The target is a DUF1572 domain-containing protein.

Target sequence: METNKSYLESVKKLFLYYKTIGEKAIEQLEPEQLFVAVNDDTNSIAVIVKHLSGNMLSRWTDFLTSDGEKEWRNRDGEFEQTFTTKEEVMASWEKGWKCFSDALDALEPEQLSQIIYIRNEGHTVMEAINRQLAHYPYHVGQIVFYAKMLKKTEWTSLSIPKNKSNDYNAEKFSKEKSTKHFTDDELNKLK

Starting minibinder: GFENLTPKQQEFLEAFIRRRDYAFQEGDMMILFDFLDDKMNDPEIFEFMKTPEFQAFMAQDPQ

Folding the sequences together gives this model.
Amino acid sequence: METNKSYLESVKKLFLYYKTIGEKAIEQLEPEQLFVAVNDDTNSIAVIVKHLSGNMLSRWTDFLTSDGEKEWRNRDGEFEQTFTTKEEVMASWEKGWKCFSDALDALEPEQLSQIIYIRNEGHTVMEAINRQLAHYPYHVGQIVFYAKMLKKTEWTSLSIPKNKSNDYNAEKFSKEKSTKHFTDDELNKLK
Amino acid sequence: GFENLTPKQQEFLEAFIRRRDYAFQEGDMMILFDFLDDKMNDPEIFEFMKTPEFQAFMAQDPQ
């Protein structure tokens, strides 16, 4: 039970960290850049956000009592560029993340071992969360990667700046050992 | 698929896959982002990153 509570606290912090990174990457872009695709085989940032939100709504709405692949989900439509404004993109972003964060906040530690289904495949709640730890941060990474490609000359680093690993490590090792989550300091730097 | 990769492009792709897998394992995708940021400084690799083949590889998503 204590381990399950620690797990829930950790994943909530991790997902908030990735949400924040995605937001900071998008803030560095001109609104029209959200809709740029390198070619017909790539997704714009707007499409990536649409897919993230659609996935989050499908997986996490009524997640203890219904399949994570909802009948109403239009997955193919998530990859169509239908948003035309940054405001639509960010509304979708917030809707998805709110759905997901509300689901995590409603969980009791005991429920992590409960079986739920995604496309009729059984998962513990913990396994379903871990599945999204592989998925949502990857798409946030895609957003950061595409944003950096679009803004190559004016990019603001969202982690350790290039050629600053020694400075970063010196700072970390100058502090006393602690058990605080590593994202606590990183989120403060992103303010 | 990836055909006719230069040795540098092949090394990058292999390193990308290892870094992506490691980043997923650690729950820290900034590991992958920092790697990509460093590699964008190499013009050959940056042009490879923009190719349809690499972009399609990154776009694969079963979820």

All the structures and shifts in binding described here are computed predictions, and none has been measured.

## Mutant 1: Gly27

Binder Gly27 to Ile puts a branched hydrophobic side chain in a loop, where the glycine only grazes the target's Leu14 and Tyr18. The mutant ranks higher than the starting sequence and becomes the working design.

Ile27 rests against target Asn130 and Leu133, while binder Met29 loses its contacts with target Tyr18. The likely gain is that isoleucine covers a stretch of target helix that glycine cannot reach.

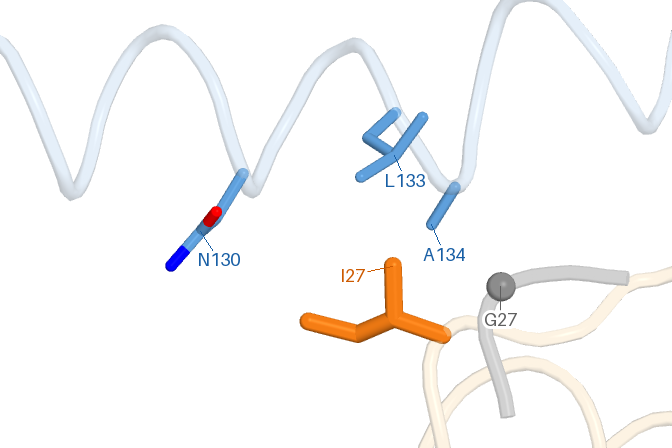
Gly27 to Ile, with the old residue in gray, the new one in orange, and target Asn130, Leu133 and Ala134 in blue. The close-ups each come from a single predicted structure, whose polar contacts are dashed; the description keeps to bonds found in a majority of the models.

## Mutant 2: Met29, Phe33, Asp37 and Gln63

This mutant combines Met29 to Phe, Phe33 to Met and Asp37 to Ala in binder helix 2 with Gln63 to Ser at the C-terminus. Met29 touches target Pro137 and Tyr138, Phe33 touches Pro137 and Gly141, and Asp37 forms a salt bridge with Lys148. Gln63 hydrogen-bonds to target Arg131, Gln132 and His135.

It ranks far lower than the working design, and no reliable bound structure emerges. Hydrophobic packing, a charge pair and hydrogen bonds are all altered at once, so no single change can take the blame.

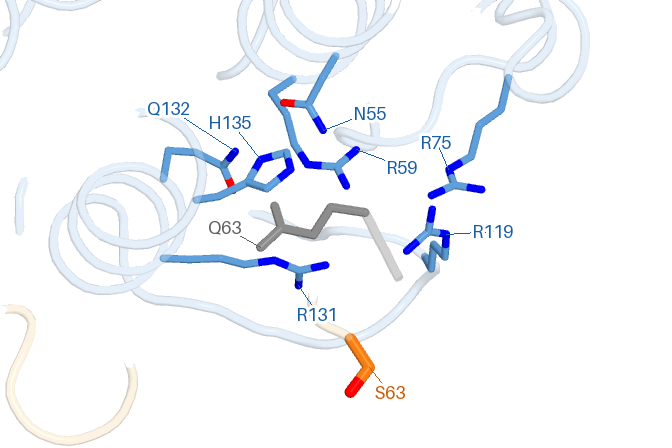
Gln63 to Ser, overlaid on the working design's pose near target Asn55, Arg75, Arg131, Gln132 and His135.

## Mutant 3: Asp61

Asp61 to Ala removes a carboxylate from the binder's tail. The aspartate nestles against target His51, His135 and His139 and hydrogen-bonds to them, while its backbone bonds to Arg75.

The alanine version ranks lower and cannot be placed on the target with confidence. A methyl group accepts no hydrogen bonds, so the histidine cluster probably loses a partner that helps hold the tail down.

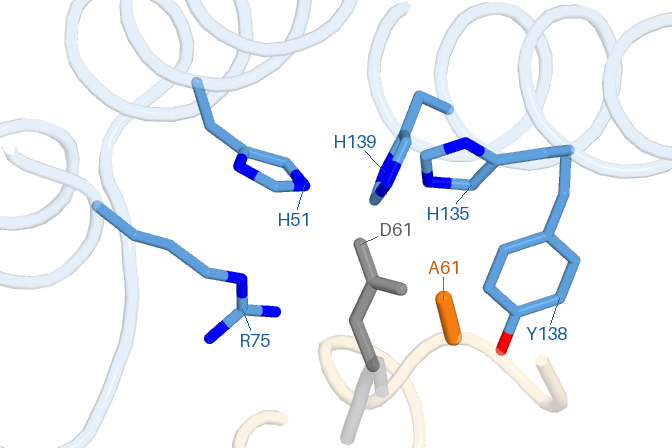
Asp61 to Ala beside target His51, Arg75, His135 and His139.

## Mutant 4: Phe16, Phe46, Pro52 and Pro62

The binder changes are Phe16 to Ile, Phe46 to Met, Pro52 to Met and Pro62 to Trp. Phe16 in helix 1 just brushes target Tyr138, Phe46 in helix 3 leans on Met149 and Lys152, and Pro52 in helix 4 meets Val38 and Asn39. In the tail, the Pro62 backbone hydrogen-bonds to target Arg119.

Together they rank far lower, with the binding mode uncertain. Replacing the prolines may loosen the backbone, and tryptophan may crowd the tail, but these effects cannot be separated from the loss of the phenylalanines.

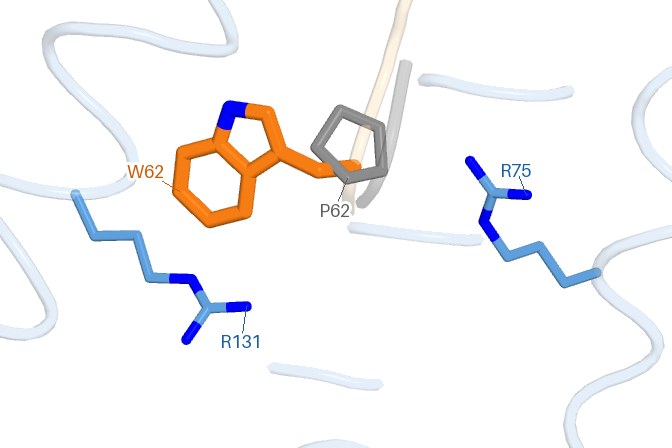
Pro62 to Trp, with target Arg75 and Arg131.

## Mutant 5: Gln63

Gln63 to Ala trims the binder's terminal residue. Besides its side-chain hydrogen bonds to target Arg131, Gln132 and His135, the glutamine bonds through its backbone to Asn55, Arg73 and Arg75.

This ranks lower, and the model settles on no dependable complex. Alanine has the same backbone atoms, which suggests that the glutamine side chain itself helps seat the tail in this polar site.

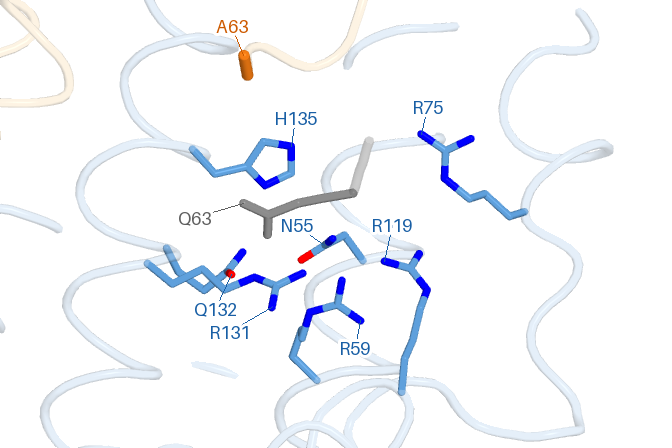
Gln63 to Ala, superimposed on the working design's pose among target Asn55, Arg75, Arg131, Gln132 and His135.

## Mutant 6: Phe24, Ile27, Phe33 and Asp61

Here the binder carries Phe24 to Ile, Ile27 to Asn, Phe33 to Leu and Asp61 to Tyr. Phe24 in helix 1 lies against target Ala134 and Tyr138, Ile27 against Asn130 and Leu133, and Phe33 against Pro137 and Gly141. Asp61 engages the target's histidines.

The combination ranks lower and has no clear docking position. Losing the aspartate could be enough, as the alanine mutant suggests, though reduced hydrophobic surface at the other positions may contribute.

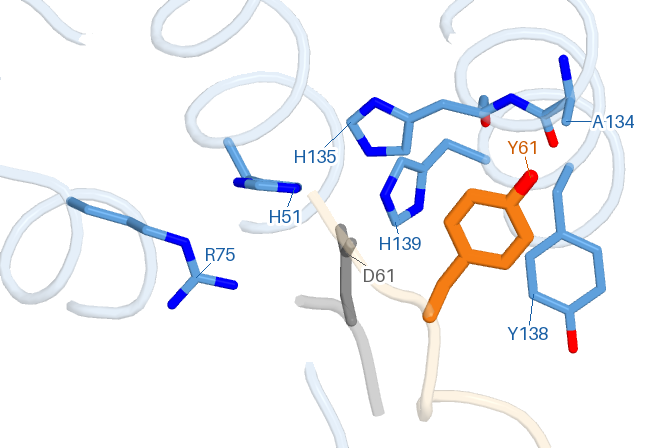
Asp61 to Tyr, with target His51, Arg75, His135, Tyr138 and His139.

## Mutant 7: Arg20

Arg20 to Lys keeps the positive charge at a position in binder helix 1 that lies against target Tyr138. The mutant ranks higher, and Lys20 joins Ile27 in the working design.

Lysine contacts the same tyrosine, and no other contacts shift, so the interactions do not explain the gain.

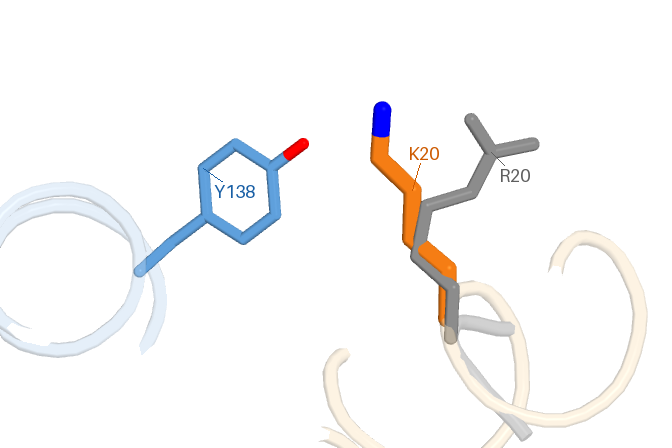
Arg20 to Lys next to target Tyr138.

## Mutant 8: Gln55

Gln55 to Ser shortens a polar side chain in binder helix 4 that touches target Thr42 and Tyr146. The ranking is about the same, and the working design keeps glutamine.

Ser55 gives up Tyr146 but stays against Thr42, and it hydrogen-bonds to both Asn39 and Thr42 in that target loop. The new polar contacts may roughly offset the lost packing.

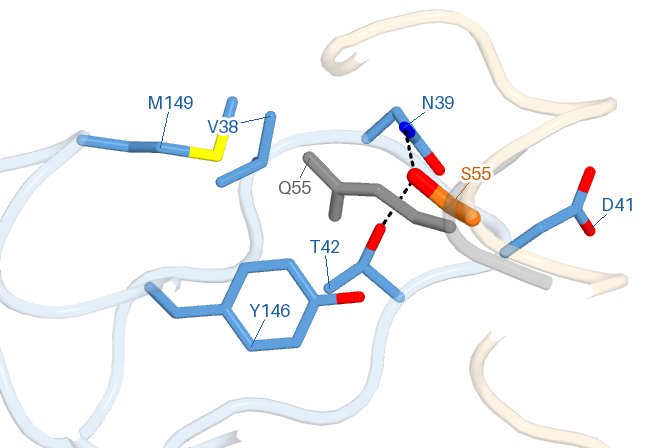
Gln55 to Ser, with target Asn39, Asp41, Thr42 and Tyr146.

## Mutant 9: Asp37

Asp37 to Met replaces the acid in binder helix 2 that pairs with target Lys148 with a flexible hydrophobic side chain. It ranks lower, so the working design stays as it is.

Met37 does reach target Val144 and lies along Lys148, but the salt bridge is gone. Apparently the extra packing does not make up for leaving that lysine without a negative partner.

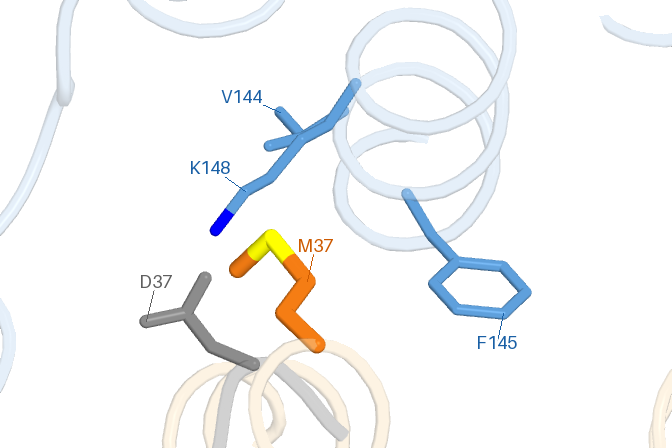
Asp37 to Met near target Val144, Phe145 and Lys148.

## Mutant 10: Asp37 again

Asp37 to Lys reverses the charge on the binder's side of the same salt bridge to target Lys148. This mutant ranks far lower, with no trustworthy bound arrangement.

Repulsion between the lysines is the likely cause. That would also explain why reversing the charge costs more than removing it.

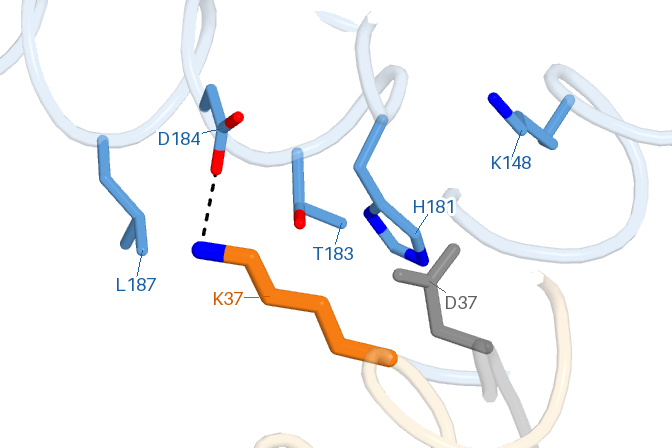
Asp37 to Lys, with target Lys148, His181, Thr183, Asp184 and Leu187.

## Mutant 11: Asn41

Asn41 to Asp adds a negative charge to binder helix 2, where the asparagine touches target Lys162. It ranks about level with the working design and is not adopted.

The new aspartate keeps that contact and forms a salt bridge with Lys162. The lysine sits in a loop, where flexibility and competition from water may leave a charge pair worth little.

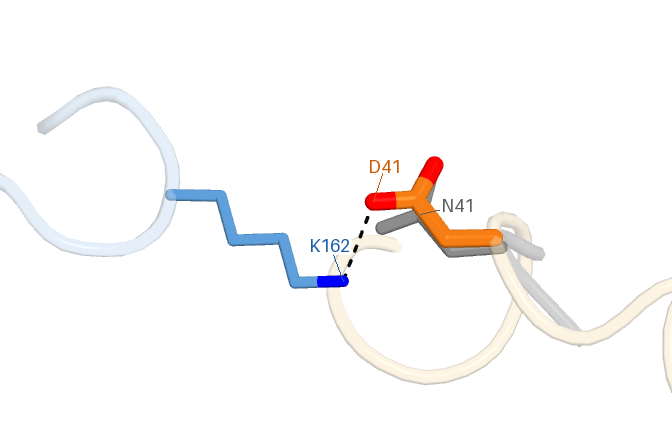
Asn41 to Asp beside target Lys162.

## Mutant 12: Gln63 again

Gln63 to Asn keeps the amide on the binder's terminal side chain but shortens it by a methylene. The glutamine lies against target Arg131 and His135, hydrogen-bonds to Arg131 and Gln132, and makes backbone bonds to Asn55, Arg73 and Arg75. The shorter version ranks lower.

Asn63 still bonds to Arg131, Gln132 and Arg75, but loses the backbone bonds to Asn55 and Arg73 and the packing against Arg131. Glutamine's length probably lets side chain and backbone reach their partners at the same time.

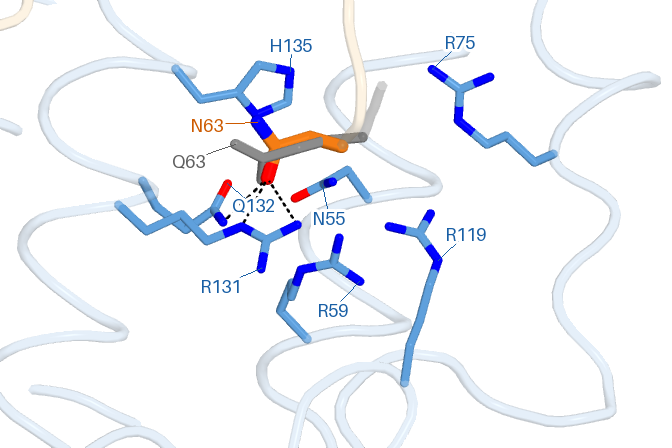
Gln63 to Asn among target Asn55, Arg75, Arg131, Gln132 and His135.

## Mutant 13: Asp37, Asn41, Gln55 and Phe57

This mutant combines Asp37 to Met and Asn41 to Asp in binder helix 2 with Gln55 to Ser and Phe57 to Leu in helix 4. Beforehand, Asp37 pairs with target Lys148, Asn41 touches Lys162, and Gln55 meets Thr42 and Tyr146. Phe57 has no consistent contact with the target. The mutant ranks far higher, and all four changes enter the working design.

Met37 now fits against target Val144, Phe145, Lys148 and Trp155, with a backbone hydrogen bond to Lys148. Binder Asp41, one helical turn along, takes over the salt bridge to Lys148. Ser55 hydrogen-bonds to target Asn39 and Thr42, Leu57 only skims Tyr138, and binder Phe33 gains contact with Gln142 and Phe145.

A plausible reading is that moving the acid to position 41 keeps Lys148 paired and frees position 37 for hydrophobic packing. That would explain why neither change helps alone. However, the pair is never tested separately, nor is Leu57, so the credit belongs to the whole set.

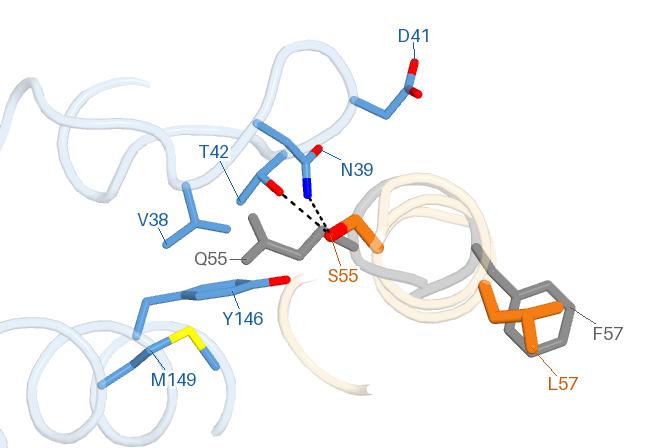
Gln55 to Ser and Phe57 to Leu, with target Asn39, Asp41, Thr42, Tyr146 and Met149.

## Mutant 14: Phe46

Phe46 to Gln puts an amide in binder helix 3 in place of a ring that rests on target Met149. It ranks far lower than the working design.

Gln46 makes no lasting contact with the target. Binder Thr51 and Pro52 also lose their contacts with target Asn39, and Ser55 no longer sits against Thr42. The ring probably both covers the methionine and helps position the following stretch of binder.

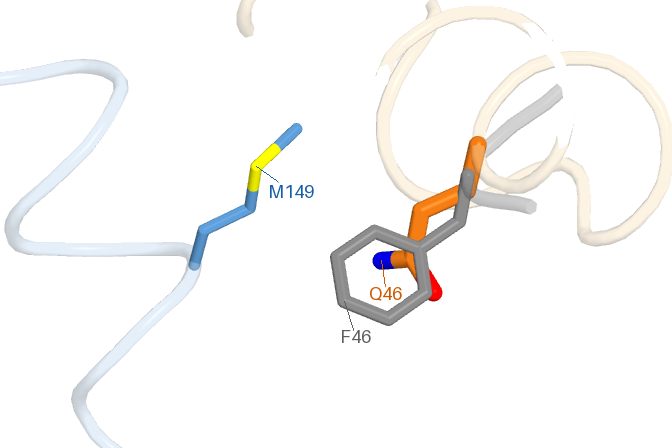
Phe46 to Gln next to target Met149.

## Mutant 15: Met29

Met29 to Tyr places an aromatic ring in binder helix 2, where methionine lies across target Ala134, Pro137 and Tyr138. The result ranks far lower and yields no convincing complex, so methionine stays.

A flexible chain can presumably follow this helical surface where a broad, rigid ring cannot. The earlier mutant containing Phe29 fits that idea, although it carries other changes too.

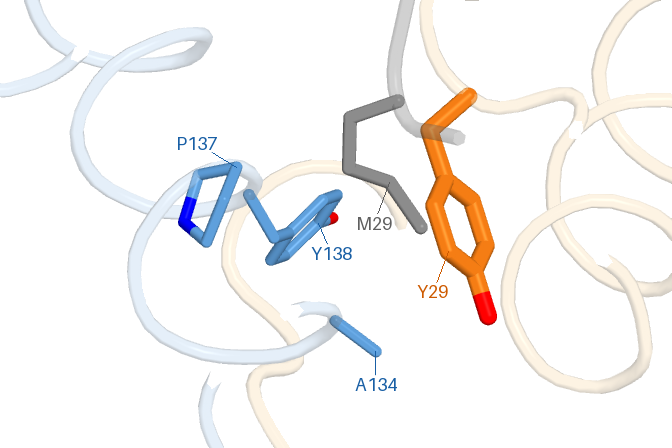
Met29 to Tyr, overlaid on the working design's pose with target Ala134, Pro137 and Tyr138.

## What the predictions favor

The best design overall is mutant 13, which ranks far higher than the start and has a confidently predicted interface. It carries Arg20 to Lys, Gly27 to Ile, Asp37 to Met, Asn41 to Asp, Gln55 to Ser and Phe57 to Leu.

Final sequence: GFENLTPKQQEFLEAFIRRKDYAFQEIDMMILFDFLMDKMDDPEIFEFMKTPEFSALMAQDPQ

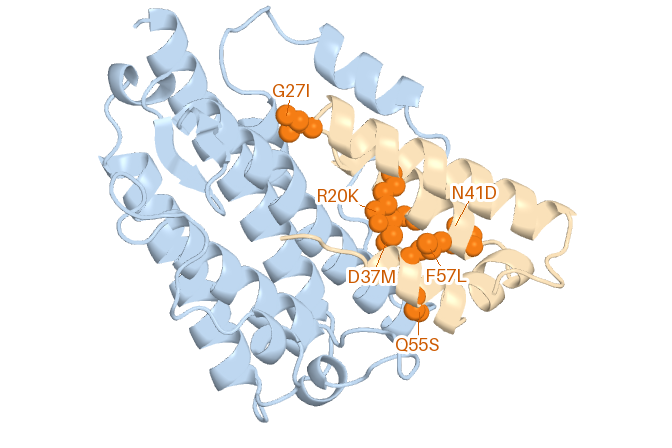
The whole final complex, with the target in pale blue, the binder in pale orange and the side chains that differ from the start as orange spheres.

The predictions favor hydrophobic coverage of the target's helical surface from Asn130 to Met149. Binder Phe24, a branched Ile27 and a flexible Met29 cover one end, with Lys20 preferred to arginine beside target Tyr138. Binder Phe33, Leu36, Met37, Met40, Met49 and Met58 gather around target Phe145, and the ring of Phe46 covers target Met149. Several of these roles rest on the modelled structure alone.

The polar preferences are specific. Target Lys148 appears to want an acid nearby, and methionine at binder position 37 is favored only in the combination that supplies one at position 41. The binder's tail does best with Asp61 facing the target's histidines and a full-length Gln63 reaching Arg131 and Gln132. Position 55 accepts either glutamine or serine.

For predicted binding, avoid a positive charge facing target Lys148, a bulky ring at binder position 29, a polar replacement for Phe46, removal of the Asp61 carboxylate, and a shorter side chain at position 63.